User: The target is a DUF2240 family protein from Methanosarcinales.

Target sequence: MSELIYTLSQPFKVKGRRKLGIKEFIFTLTLDLKWFNPTEAKAIVQIGLENELLKREGETLIACFDPTQVNPPIDFKPTAKLLTTGKQTLFEKILDQIIIQTGIEKRELIAAINKNQDTLSKLVEINVSALIVGIEHGADIKDLIETAYQELTDPNPPI

Starting minibinder: MDKELVELIVLNIIKKIGKMSEEERKELLKELKGKDFPKEVKEAIDQVIKFFEELMEKRRKKQ

Expert: The structures and binding effects discussed here are all computed predictions rather than measurements.

User: What's the predicted effect on binding of E to L at binder position 4?

Expert: Neutral. In the binder's first helix, E4 sits near the like-charged E146 of the target. Leucine removes that pairing and lies against target I145, E146 and Y149, but binder L11 and N12 lose touch with target L152, perhaps cancelling the gain. The starting design remains the incumbent, the best so far.

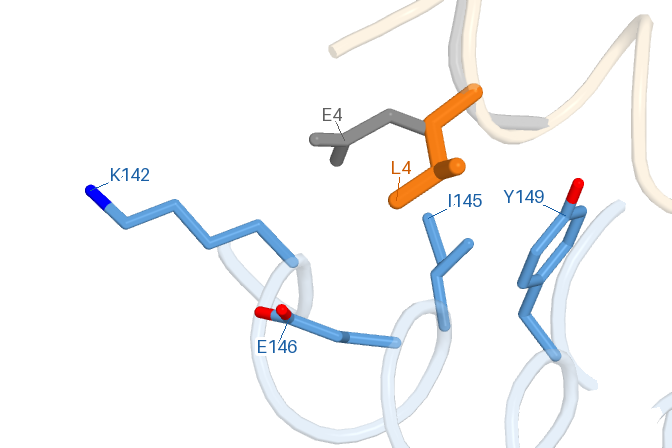
E to L at position 4, with the old side chain gray, the new one orange, and target K142, I145, E146 and Y149 blue. Here and below, any dashes link polar atoms that lie close in one sampled model; the text counts only contacts that most of the models share.

User: Can N to D at position 12, with K to F at 35, be regarded as beneficial?

Expert: No, the pair is predicted to be detrimental. D12 preserves the first helix's hydrogen bond to the backbone of target E125, but brings a negative charge near that glutamate. In the loop, phenylalanine gives up K35's hydrogen bonds to target S121 and the T119 backbone. Either mutation could be responsible.

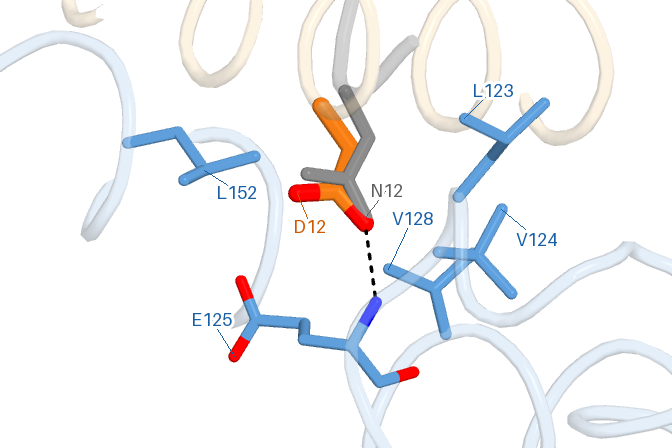
N to D at position 12, with target L123, V124, E125, V128 and L152.

User: Up, down or flat: binding after K to A at position 16?

Expert: Down, as modelled. Alanine still meets target L123, as lysine does, but along the same helix L5 loses target I132, N12 loses target L152, and K15 loses its hydrogen bond to the L152 backbone. The shorter side chain may let the helix sit differently.

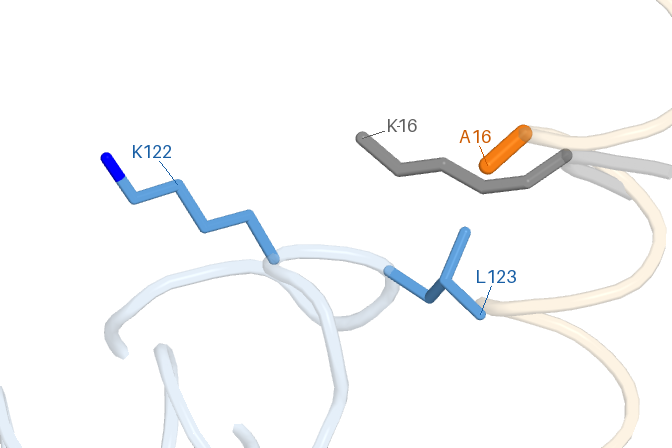
K to A at position 16, beside target K122 and L123.

User: I to W at position 9: keep or toss, binding-wise?

Expert: Toss; predicted binding worsens greatly. I9, in the first helix, rests against target I132, a match of two nonpolar side chains. With tryptophan, the binder cannot be placed reliably on the target. The large ring plausibly does not fit.

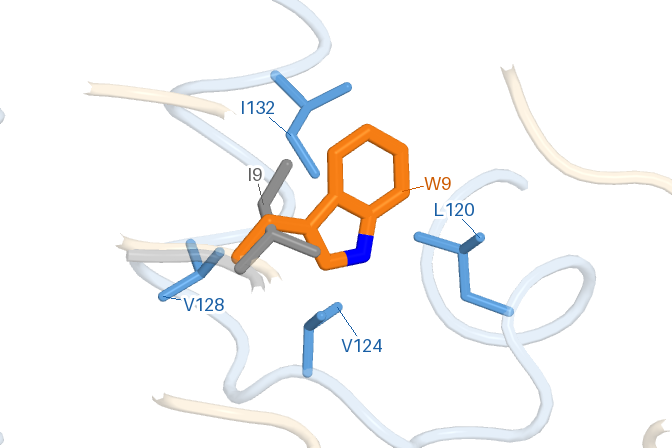
I to W at position 9, with target L120, V124, V128 and I132.

User: Identify the impact of L to N at position 8, together with K to Q at 16.

Expert: Computed binding strength decreases sharply. In the incumbent, L8 nestles among target V128, A148 and Y149, while K16 meets target L123. The variant finds no dependable binding arrangement. Burying a polar amide among hydrophobic groups is usually costly, but this trial cannot separate the mutations.

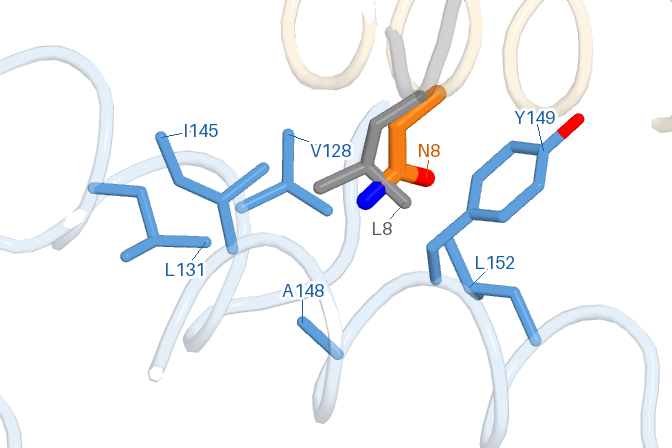
L to N at position 8, amid target V128, L131, I145, A148, Y149 and L152.

User: What's the effect of K to Y at position 15 plus L to I at 28?

Expert: Neutral, by prediction. Y15 gives up lysine's contact and backbone hydrogen bond with target L152 and finds no lasting partner. In the second helix, I28 touches target L123 as leucine does. Binder I17 and L32 also reach L123, and E7 hydrogen-bonds to target Y149, possibly compensating. The incumbent stays.

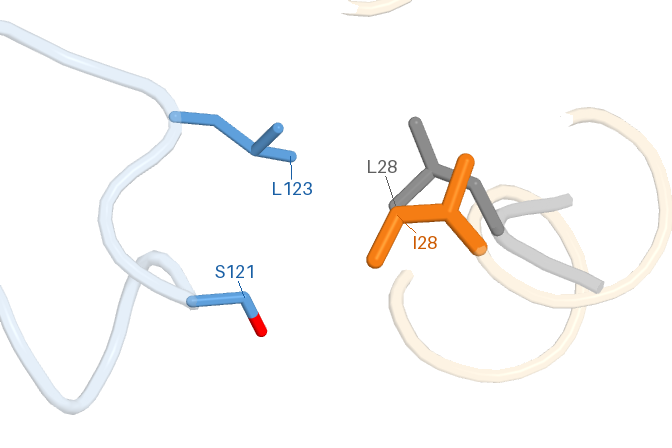
L to I at position 28, near target S121 and L123.

User: Is L to I at position 8 beneficial for engaging the target?

Expert: No, it is expected to be detrimental. Isoleucine retains target V128 and Y149 but trades A148 for I145, while binder L11 loses Y149 and N12 loses target L152. Both side chains are hydrophobic and equal in size, so shape probably matters: isoleucine branches closer to the backbone.

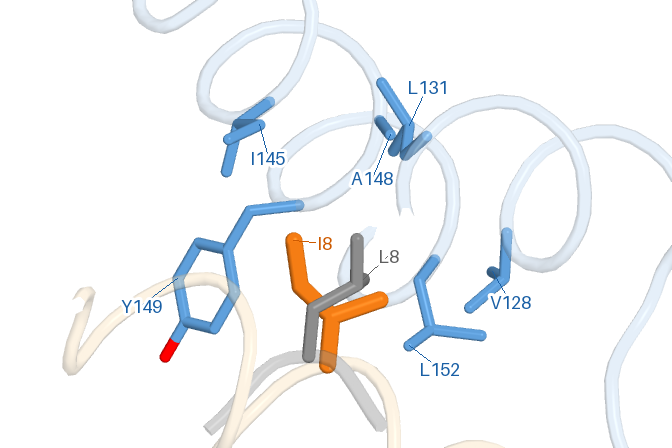
L to I at position 8, among target V128, L131, I145, A148, Y149 and L152.

User: Does binding go up, down or stay flat after D to N at position 2?

Expert: Up, by a large predicted margin, making this the new incumbent. Just ahead of the first helix, D2 only grazes target K142 and I145, and N2 only grazes target I135, so direct contacts explain little.

Elsewhere, binder I17, F37 and P38 gain contacts with target L123, T119 and E136, respectively. Binder E40 no longer lies close to the like-charged E136, though E31 loses its hydrogen bond to target S121. Removing the charge may let the whole binder settle differently.

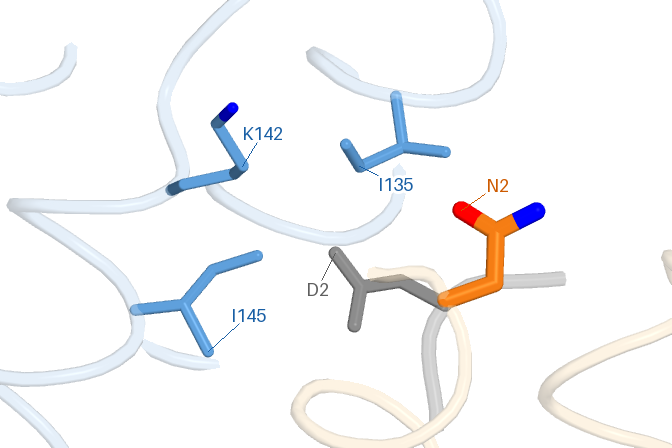
D to N at position 2, with target I135, K142 and I145.

User: Keep or toss I to T at position 9?

Expert: Toss; modelled binding is far worse. Isoleucine's contact with target I132 fades to a brush, and threonine hardly reaches target V124 or V128. Binder F37 and P38 lose their new contacts, and E40 returns near target E136. Threonine is probably too small and polar for this hydrophobic patch.

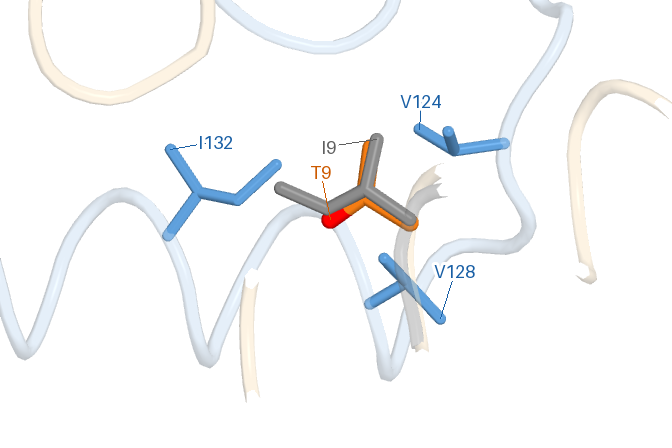
I to T at position 9, facing target V124, V128 and I132.

User: Identify the impact of K to R at position 16.

Expert: Predicted binding strength falls steeply. Arginine keeps both the positive charge and the contact with target L123. Binder N12 loses target L152 and K15 loses its hydrogen bond there, while L8 gains L152 and E7 gains target Y149. These shifts do not readily explain so large a drop.

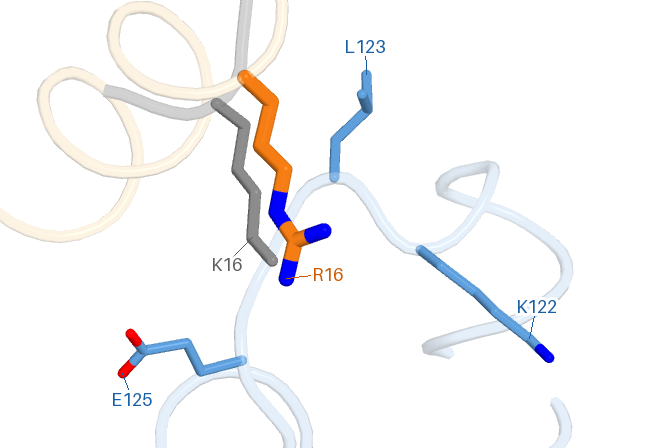
K to R at position 16, with target K122, L123 and E125.

User: What comes of I to S at position 9 with I to Y at 13?

Expert: Negative, and strongly so in the prediction. The incumbent's isoleucines meet target I132 and L123, respectively, whereas the variant has no trustworthy docking position. Serine likely repeats threonine's shortcoming, but tyrosine's bulk could also contribute.

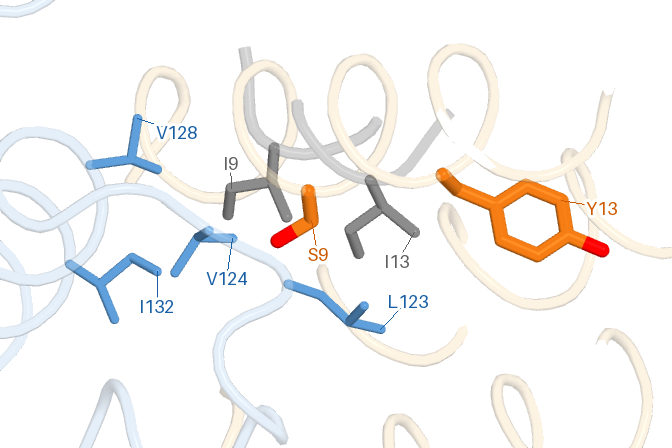
I to S at position 9 and I to Y at 13, overlaid on the earlier design's pose, with target L123, V124, V128 and I132.

User: Can F to H at position 37 be regarded as beneficial?

Expert: Yes, it is predicted to be beneficial, and it joins the incumbent. In the loop before the third helix, F37 leans on target T119 and L120, which histidine merely skims. Binder K35 gains contact with T119, while N12 and K15 lose interactions with target L152. The contacts leave the improvement unexplained, though they suggest a hydrophobic ring is dispensable here.

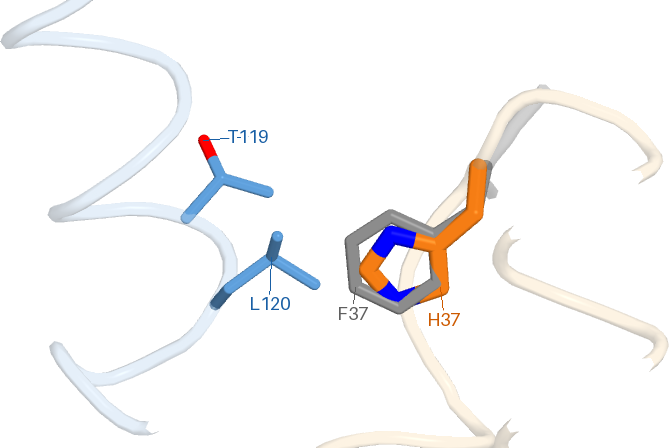
F to H at position 37, beside target T119 and L120.

User: With H37 in place, is binding up, down or flat after K to R at position 16?

Expert: Flat, as computed, so the incumbent keeps lysine. Arginine touches target V124 as well as L123. Binder N2 and E4 gain target I145 and E146, respectively, while L11 loses target Y149. The interactions of N12 and K15 that disappeared in the earlier arginine trial are already absent, which may be why the same mutation now costs little.

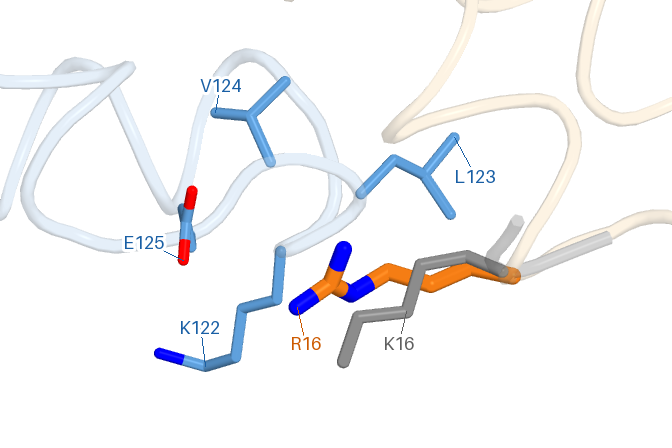
K to R at position 16, with target K122, L123, V124 and E125.

User: E to L at position 4 with L to I at 11: keep or toss?

Expert: Keep; predicted binding improves, and both enter the incumbent. Where E4 scarcely reaches target I145 and E146, leucine lies against them and Y149, offering nonpolar surface in place of charge. I11 retains target L152 but lets go of Y149, and binder L8 loses target V128. Leucine at 4 was neutral alone in the starting design, so the gain could come from either mutation, their combination or the changed background.

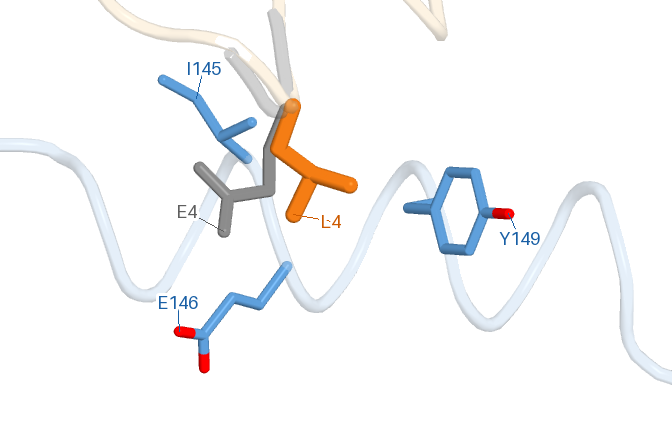
E to L at position 4, alongside target I145, E146 and Y149.

User: Identify the impact of L to I at position 4 combined with I to A at 9.

Expert: Expected binding strength decreases greatly. I4 holds on to target I145 but loses E146 and Y149. A9 loses target I132 and only brushes V124 and V128. Both mutations thin the first helix's packing, so the blame cannot be assigned to one.

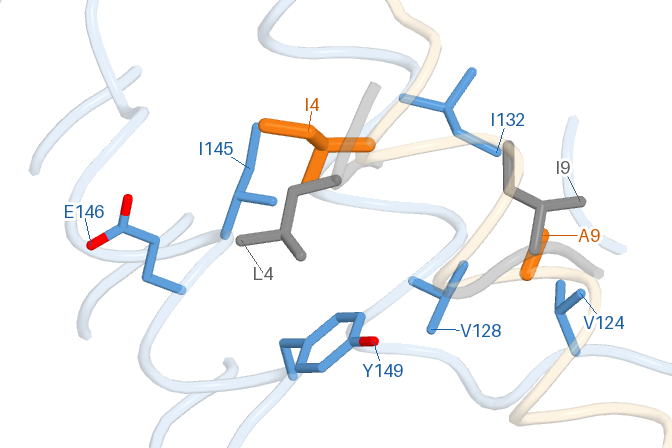
L to I at position 4 and I to A at 9, with target V124, V128, I132, I145, E146 and Y149.

User: What's the effect of L to Y at position 8 and H to K at 37?

Expert: Negative, with a large modelled loss. Tyrosine keeps target A148 and L152 and adds V128 and L131, but loses Y149. Binder L4 loses target I145, and L5 trades target I132 for L131, hinting that the ring displaces the helix. K37 makes fuller contact with target L120 than histidine does, and its share in the result is unknown.

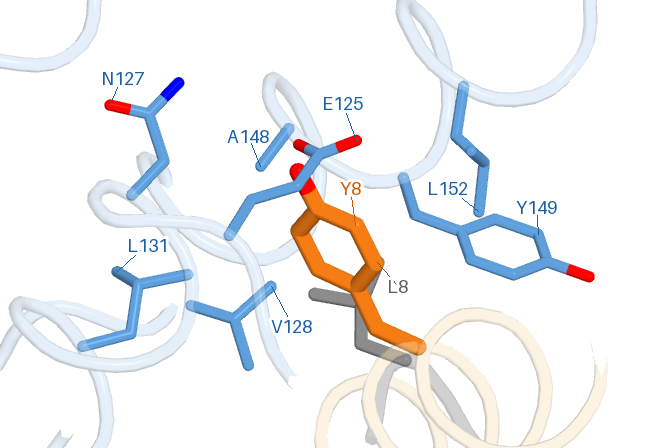
L to Y at position 8, with target E125, N127, V128, L131, A148, Y149 and L152.

User: Is I to T at position 13 beneficial?

Expert: No, the prediction is that it is detrimental. Both residues touch target L123 from the first helix, so the contacts alone do not explain it. Threonine's smaller, partly polar side chain probably covers that leucine less well.

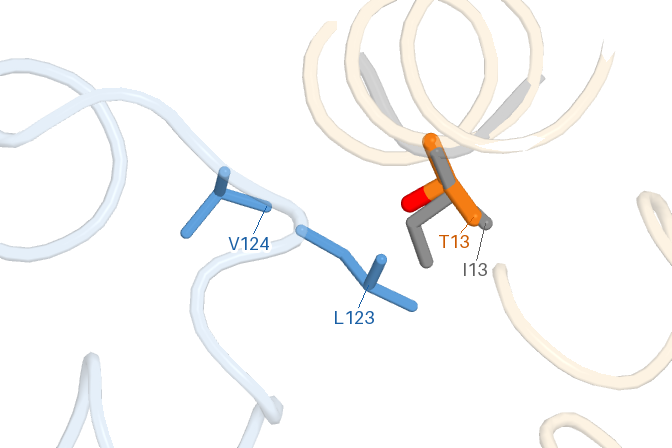
I to T at position 13, next to target L123 and V124.

User: Up, down or flat after E to D at position 7?

Expert: Flat, by prediction, and the incumbent stands. E7 lies against target Y149 and hydrogen-bonds to it, while the shorter aspartate hardly reaches it. Binder L8 regains target V128 and K15 touches target L152, perhaps making up the difference.

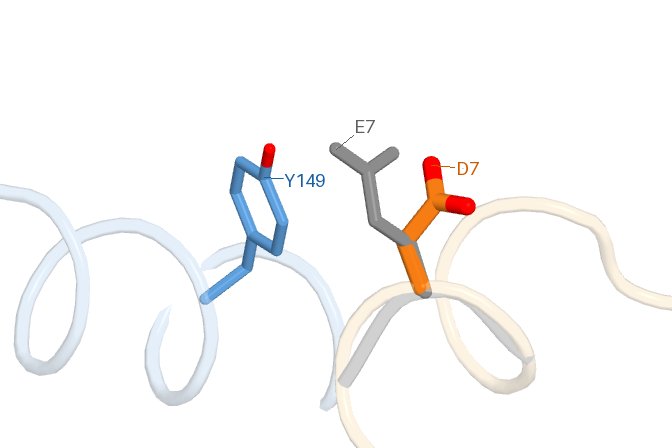
E to D at position 7, with target Y149.

User: Which design comes out best overall?

Expert: The one carrying D to N at position 2, E to L at 4, L to I at 11 and F to H at 37. It is predicted to bind far better than the start, with a confidently modelled interface.

Final sequence: MNKLLVELIVINIIKKIGKMSEEERKELLKELKGKDHPKEVKEAIDQVIKFFEELMEKRRKKQ

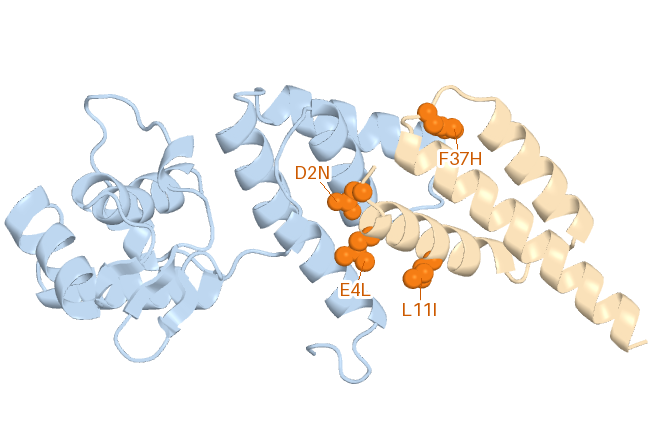
The final complex, with the target pale blue, the binder pale orange and side chains that differ from the start as orange spheres.

User: What does this target want from a binder?

Expert: The predictions favor a helix with a closely fitted hydrophobic face. Binder L4, L5, L8, I9 and I11 cover the target surface formed by I132, I135, I145, A148, Y149 and L152. Leucine at 8 and isoleucine at 9 look especially important, since every variant replacing either fares worse, though some carry a second mutation. Binder I13, K16, I17 and L28 gather around target L123, with isoleucine preferred over threonine at 13 and lysine never bettered at 16. Binder L32 and V41 add nonpolar contact with target L120 and I132.

Around that core, the predictions favor asparagine over aspartate at 2 and histidine over phenylalanine at 37. Binder N12 and K35 hydrogen-bond to the target backbone at E125 and T119 and are best not replaced together, while positions 7 and 15 appear more tolerant. Avoid large rings or small polar residues at 8 and 9, and be wary of negative charge near target E125, E136 and E146.